# Design review: a minibinder against DegU

The target was the transcriptional regulatory protein DegU from Aliiroseovarius. Its site consisted of an exposed strand flanked by helices and loops.

Target sequence: MKILLAVEDPTLSNSLNTALDTLPFHERLLVSTSRQALEAVGHGPFDLVILDYQLPDLQGMNTVSRLSRAFAQTKMALVLQGGSLELAQRAQQAGANAVLSRELDATDLARVLPLALRGKYVTLLNDLFHVNGRRPLSHLSEREIQVLRGLCDGLQNKEIAHSFSIQEVTVKMHMRAVVRKLGAKNRTHAAMIARDLNLI

Starting binder, 77 residues: QNLLNFPKSKDESESVVLYISEGIIYVWFDGEWYVFDYDPDKLSKKSKKNLKELLKLLKKYGFDYIVEKIKKILKIN

The two are predicted to dock like this:
Amino acid sequence: MKILLAVEDPTLSNSLNTALDTLPFHERLLVSTSRQALEAVGHGPFDLVILDYQLPDLQGMNTVSRLSRAFAQTKMALVLQGGSLELAQRAQQAGANAVLSRELDATDLARVLPLALRGKYVTLLNDLFHVNGRRPLSHLSEREIQVLRGLCDGLQNKEIAHSFSIQEVTVKMHMRAVVRKLGAKNRTHAAMIARDLNLI
Amino acid sequence: QNLLNFPKSKDESESVVLYISEGIIYVWFDGEWYVFDYDPDKLSKKSKKNLKELLKLLKKYGFDYIVEKIKKILKIN
């Protein structure tokens, strides 16, 4: 059994590798662009291609369709950040057997990927980004993301400040912005939101 | 939300959609949509009956993981 992972994001690739480690013996090939995925056709046959819709060179469902045709008879799982029923329908029409939320953890991936390998059609999407009318992580600056990660790791403000060589008052400013942009009532609530939505 | 028919598989019992949006659980299985409130306390008696039938069908057709996922969301055993 041979599996192609077309994934750039380290968090997603780590979750996929953890999930795949629970499966029977198989080979994996990791690529980080849709062009590299297309070039990997010659390293087949593959039983499954796992494709991140957010690959840097992916040009929408047209790219998904081209890959599906190139990997003829290979099962495809497409990973979306967010998504609608309309987008999921387009993905299945483009050739995806599985259409999966990026928010699925390794436990969920370990249970759903075998269904795709058996040729079942599975769509698991969750629009949790609109819980309480709040927007996704894309509204946070790079510094705000760093501060949020430290918060979710259980660090105090002075520990966060030390790790980035900035003043504690600067961390407090970023923390207020994080709390506001996540629509949280306080930093504890912000950490809960971030963990519940798999933002970190 | 406009509920759409999904592309046909070789057998509609080989296809499932689980979509959660704005406090509503949408399940497409075997050519039909099932719609439930995310909050189990808001489920009508009819909705609870429909849920039990859906879970039985999903398990019968090899979607045990989907059954487990729905039960976890609704906090039922």
């Amino acid at each position: 059994m041979k599996i192609l992972l077309a994934v750039e994001d380290p968090t997603l690739s780590n979750s996929l590798n953890t999930a795949l480690d629970t499966l029977p013996f198989h080979e994996r090939l990791l690529v980080s662009t849709s062009r590299q995925a297309l070039e990997a056709v010659g390293h087949g046959p593959f039983d499954l291609v796992i494709l991140d819709y957010q690959l840097p060179d992916l040009q929408g469902m047209n790219t998904v369709s081209r890959l599906s045709r190139a990997f003829a008879q290979t099962k495809m799982a497409l990973v979306l950040q967010g998504g609608s029923l309309e987008l999921a329908q387009r993905a299945q029409q483009a050739g995806a057997n599985a259409v999966l939320s990026r928010e699925l953890d390794a436990t969920d991936l370990a249970r759903v990927l075998p269904l795709a390998l058996r040729g079942k059609y599975v769509t698991l999407l969750n629009d949790l980004f609109h819980v309480n009318g709040r927007r996704p992580l894309s509204h946070l600056s790079e510094r705000e993301i760093q501060v949020l990660r430290g918060l979710c790791d259980g660090l105090q403000n002075k520990e966060i400040a030390h790790s980035f060589s900035i003043q504690e008052v600067t961390v407090k400013m970023h923390m207020r912005a994080v709390v506001r942009k996540l629509g949280a009532k306080n930093r504890t609530h912000a950490a809960m939101i971030a963990r519940d939505l798999n933002l970190i | 939300q406009n509920l759409l028919n999904f592309p046909k598989s070789k057998d509609e019992s080989e296809s499932v959609v689980l979509y959660i949006s704005e406090g509503i659980i949408y399940v497409w299985f075997d050519g039909e949509w099932y719609v439930f409130d995310y909050d189990p306390d808001k489920l009508s008696k009819k909705s609870k009956k429909n849920l039990k039938e859906l879970l039985k069908l999903l398990k019968k057709y090899g979607f045990d993981y989907i059954v487990e996922k729905i039960k976890k969301i609704l906090k039922i055993n």

The binder's first strand paired with the target backbone from Y121 to D127. Its N-terminal loop lay against target L85 and Q89, and its second helix faced target D108, R111 and L124. All structures and outcomes came from computation, not from experiment.

## The N-terminal loop and the paired strand

Per the model, Q1S/L4P/E14D probably enhanced recognition of the target, and this candidate became the parent sequence. P4 rested on target L85, where leucine had met E86. The shorter D14 kept the salt bridge to target K120 and added packing against it, while position 1 stayed free. No mutation was tested alone.

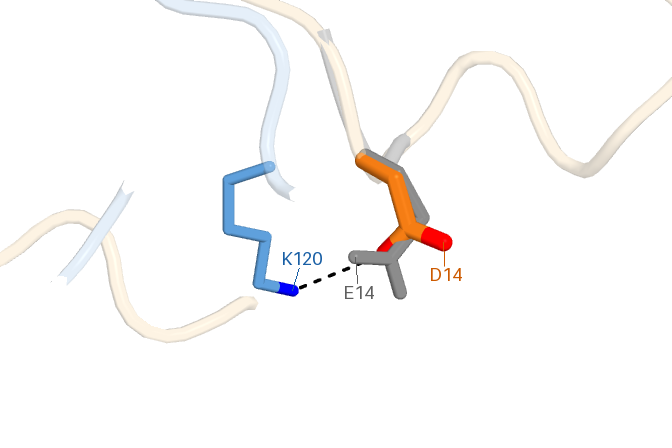
E14D beside target K120, with the old side chain gray, the new one orange and target residues blue. These views use one predicted model apiece and draw its polar contacts as dashes; the text follows the consensus of the predictions, so the two can differ.

P4L/I20R/Y65E was predicted to weaken binding greatly. L4 lost target L85, while R20 preserved the strand pairing. In the second helix, E65 gave up tyrosine's contacts with target D108, V112 and L124, reaching L115 and R118 in a shifted pose. A salt bridge to R118 was apparently poor compensation.

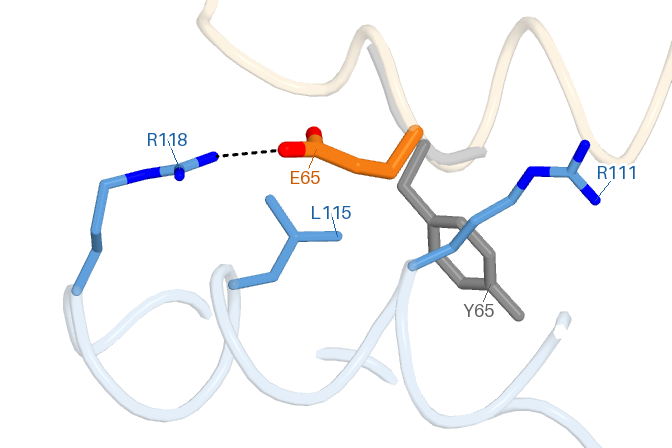
Y65E with target R111, L115 and R118, the old binder laid onto the new pose.

There was reason to expect that F6Y/L18R/S21T made binding much weaker. The complex could not be modelled reliably, so the new contacts were unknown. Previously, F6 had covered target L85, A88 and Q89, L18 had met L124, and S21 had hydrogen-bonded to D127. Placing a charge beside nonpolar L124 was one plausible cause.

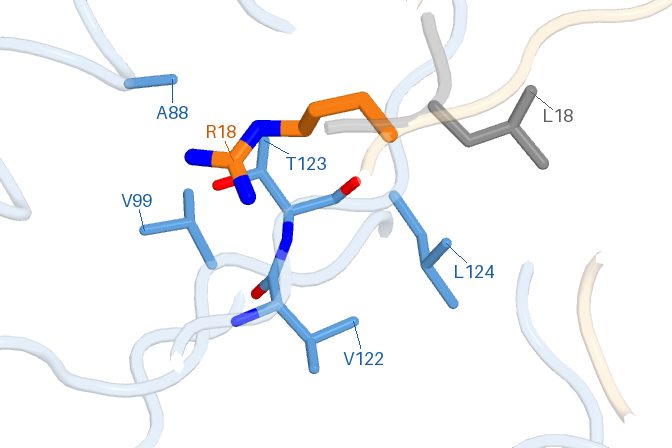
L18R laid onto the earlier pose, near target A88, V99 and V122 to L124.

For V16A/E22K/F63I, the modelled result was a large loss of binding. The three positions lost their packing on target V122, H130 and K120, respectively. The binder moved, and the backbone bond from D14 to target Y121 broke, suggesting that side-chain packing helped hold the strands together.

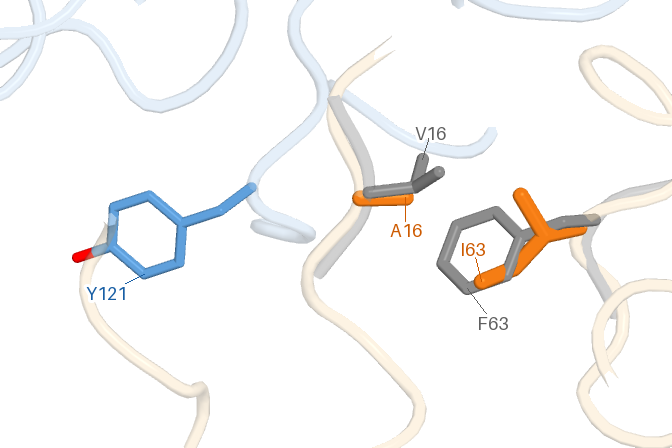
V16A and F63I near target Y121, the old binder laid onto the new pose.

## The strand ends and neighboring loops

Computationally, the binder carrying S15V/S21A/E68D bound comparably to the parent sequence, which was retained. V15 settled against target Y121, which serine had only grazed, but A21 lost the hydrogen bond to target D127. D68 kept the salt bridge to target R111. The gain and loss may have cancelled.

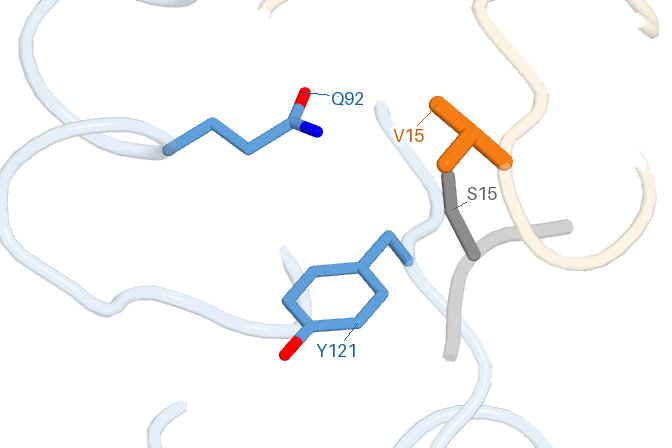
S15V beside target Q92 and Y121.

The predicted effect of S15V/E22G/E32K/K69R on binding was an improvement, and all four were carried forward. V15 again met target Y121, this time with S21 intact. G22 exchanged packing on target H130 for glancing contact with D127 and L137 to H139. R69 maintained the salt bridge to target D108, and position 32 stayed off the interface. Individual contributions could not be separated.

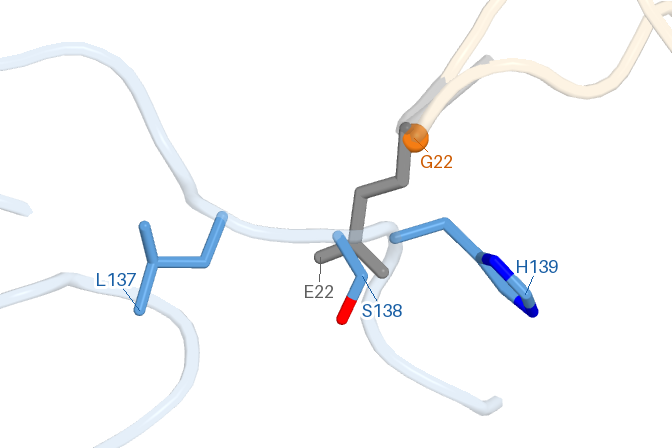
E22G near target L137, S138 and H139, the old binder laid onto the new pose.

Per the model, P7S/K8T/S13H probably enhanced recognition, making this candidate the parent sequence. The mutated residues explained little: S7 lost proline's contacts with target Q92 and Q93, T8 only brushed Q92, and H13 stayed free. The loop may have settled better, since P4 gained packing on target Q89, the F6 backbone bonded to Q92, and binder K10 hydrogen-bonded to target Y121.

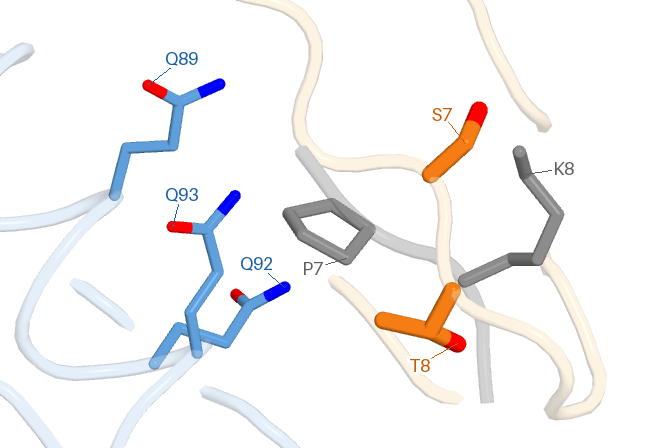
P7S and K8T with target Q89, Q92 and Q93.

S1Q/D14E/V15A was expected to weaken binding. E14 kept the salt bridge to target K120 but lost the packing, consistent with aspartate fitting more closely. A15 still met target Y121, although binder K10 let go of that ring. Q1 merely skimmed target H139.

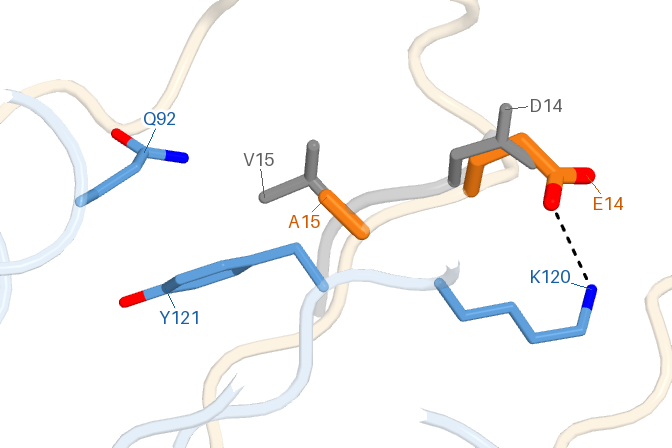
D14E and V15A with target Q92, K120 and Y121.

## The second helix and the strand's side chains

There was reason to expect that K42R/Y65R/E68D made binding weaker. R65 lost target D108, V112 and L124, and sat near the like charge of R118 as the pose shifted. D68 lost the salt bridge to target R111, and position 42 made no lasting contact. Because D68 had held that bridge earlier, Y65R seemed the likelier cause.

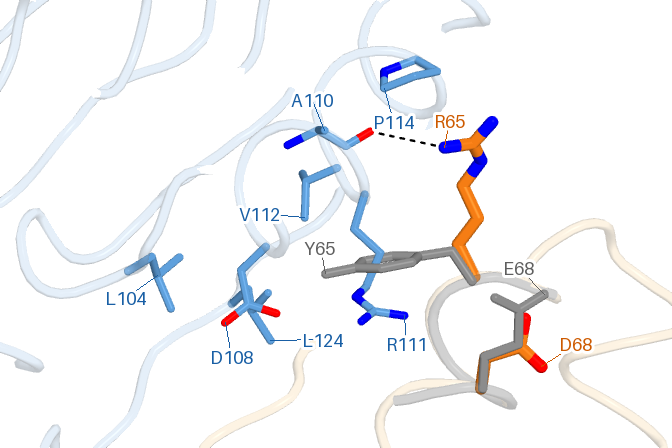
Y65R and E68D among target D108, A110, R111, V112, P114 and L124.

With S1R/P4N/Y19S, the computed result was a loss of binding. Y19 had spanned target L85, L125 and H139, whereas the small serine reached only L85, and the binder shifted. N4 kept its packing and added a hydrogen bond to target Q89, and R1 remained free, so suspicion fell on the missing ring.

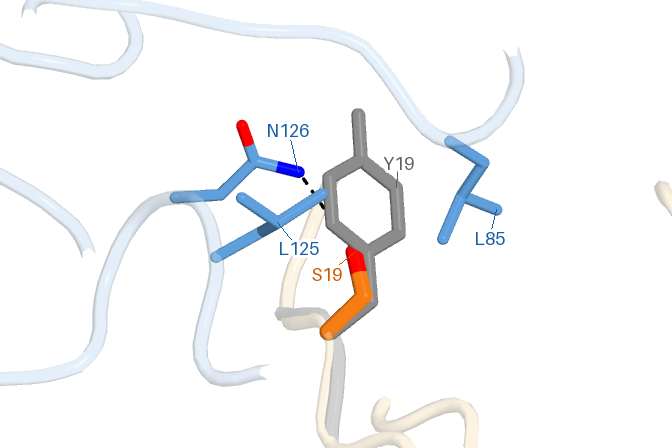
Y19S with target L85, L125 and N126, the old binder laid onto the new pose.

Computationally, the N5M/V17T/I66Y candidate bound less favorably than the parent sequence. M5 and T17 retained their contacts with target Q89 and T123. Y66 left target L124 for V112, L115 and V122, and bonded to the T123 backbone. Its bulk may have displaced the binder, whose N-terminal loop lost hydrogen bonds to target Q92 and Y121.

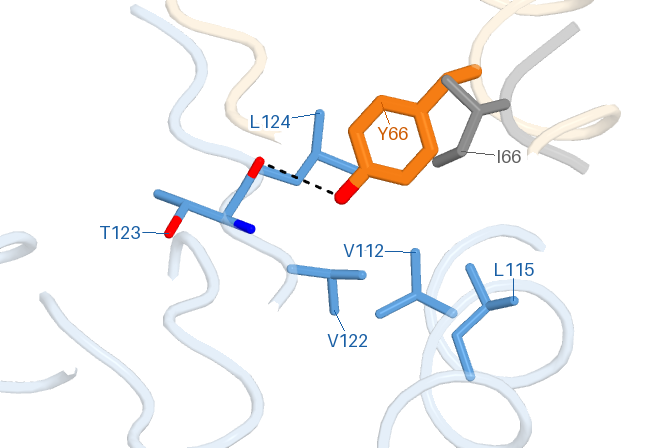
I66Y among target V112, L115 and V122 to L124.

The predicted effect of D14A/V16I/V17M/Y65Q on binding was a large reduction. A14 lost the salt bridge to target K120, and Q65 retained only R111 of tyrosine's target partners. Binder E68 also lost its salt bridge. I16 and M17 kept their strand contacts, with M17 adding target L85, which pointed toward positions 14 and 65.

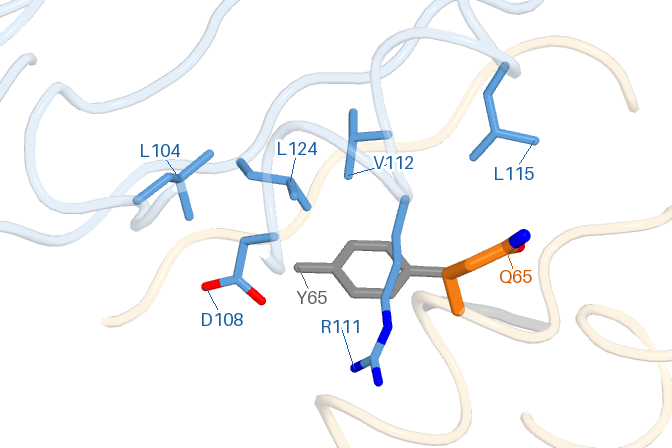
Y65Q among target D108, R111, V112 and L124.

## The rim of the interface

Per the model, I20R/K42Q/Y61E probably impaired recognition. R20 kept its backbone bonds and added packing on target N126, the E61 backbone bonded to target K120, and Q42 stayed clear. Apart from a lost hydrogen bond between binder K10 and target Y121, the contacts offered little explanation.

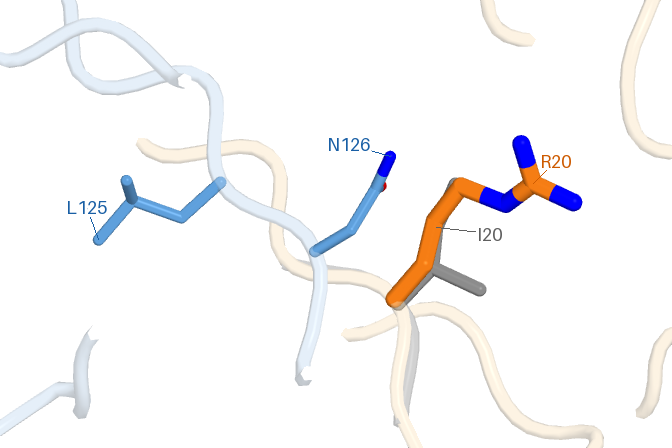
I20R beside target L125 and N126, the old binder laid onto the new pose.

P4L/F6L/D14E was predicted to weaken binding sharply. L4 came away from target L85 and Q89, while L6 kept Q89 but lost L85, A88 and the backbone bond to Q92. E14 preserved aspartate's contacts here, so the loop's loosened hold on the target helix was the likelier cause.

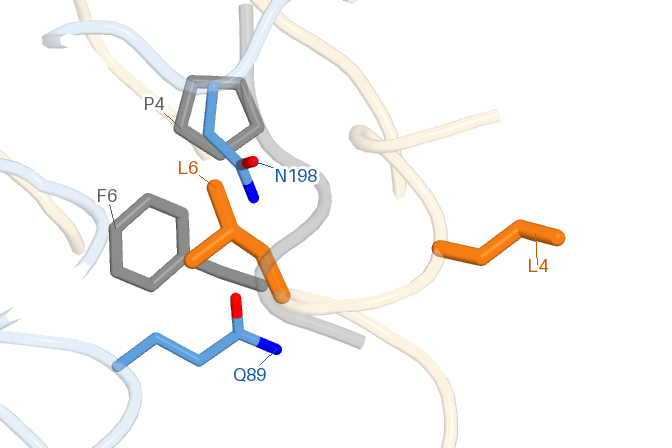
F6L and P4L with target Q89 and N198, the old binder laid onto the new pose.

There was reason to expect that Y26F/Y61F/E68K made binding weaker. Without its hydroxyl, position 26 in the second strand lost both a hydrogen bond and packing with target H139. K68 replaced the salt bridge to target R111 with a presumably repulsive like charge. Position 61 remained marginal.

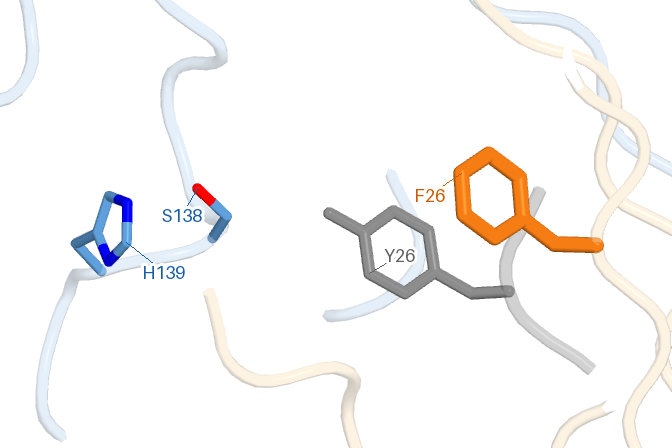
Y26F beside target S138 and H139.

For N2I/P4I/F63L/R69M, the modelled result was a large loss of binding. I4 only grazed the target helix, L63 lost target K120, and M69 traded the D108 salt bridge for packing on target V112 and L124. The new nonpolar contacts, including I2 on target M192, apparently could not offset these losses.

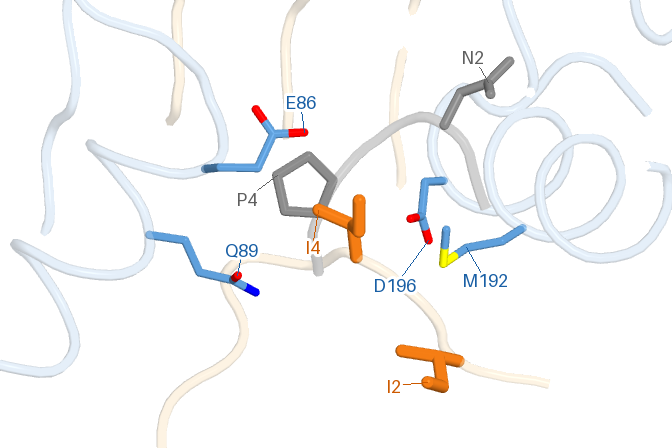
P4I and N2I with target E86, Q89, M192 and D196, the old binder laid onto the new pose.

Computationally, the binder carrying L3N/N5T/F63M bound less favorably than the parent sequence. N3 gained packing on target L85, and T5 kept the backbone bond to Q89. M63 held target K120 but lost L115, perhaps for want of a broad ring, and binder K10 lost target Y121.

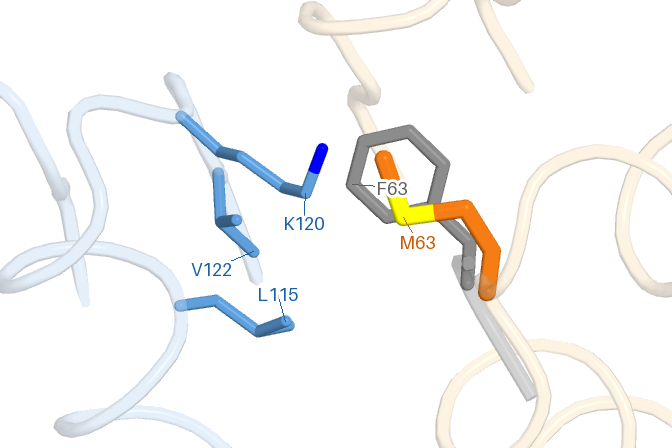
F63M with target L115, K120 and V122.

## The whole interface

The best design was the candidate that added P7S/K8T/S13H to Q1S/L4P/E14D and S15V/E22G/E32K/K69R. It was predicted to bind far better than the start, with a confidently modelled interface.

Final sequence: SNLPNFSTSKDEHDVVVLYISGGIIYVWFDGKWYVFDYDPDKLSKKSKKNLKELLKLLKKYGFDYIVERIKKILKIN

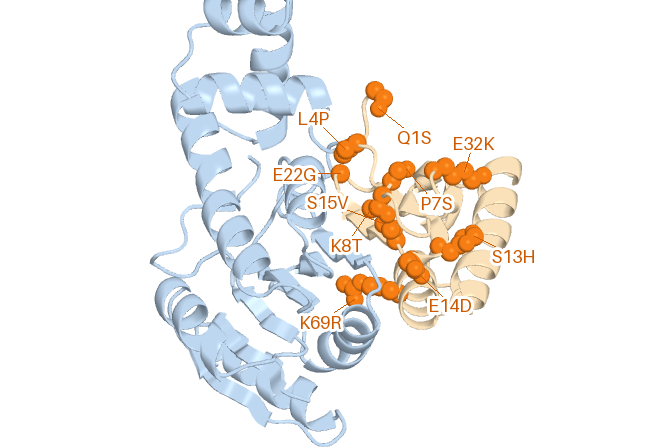
The final complex, with the target pale blue, the binder pale orange and side chains that differ from the start as orange spheres.

The predictions favored a binder strand paired along target Y121 to D127, with nonpolar side chains at V15, V16, L18 and I20 and a ring at Y19. On one flank, they favored binder P4 and F6 against target L85 and Q89. On the other, they favored aromatic F63 on target L115 and K120, aliphatic I66 on L124, and Y65, which combined nonpolar packing with a hydrogen bond to target D108. The preferred polar pairings joined binder D14, E68, R69 and Y26 to target K120, R111, D108 and H139, respectively.

Because mutations came in groups, these preferences remained inferences. The predictions argued against removing the rings at binder positions 6, 19, 63 and 65, placing arginine at 18 or 20, enlarging 66 to tyrosine, or setting a positive charge at 68 opposite target R111.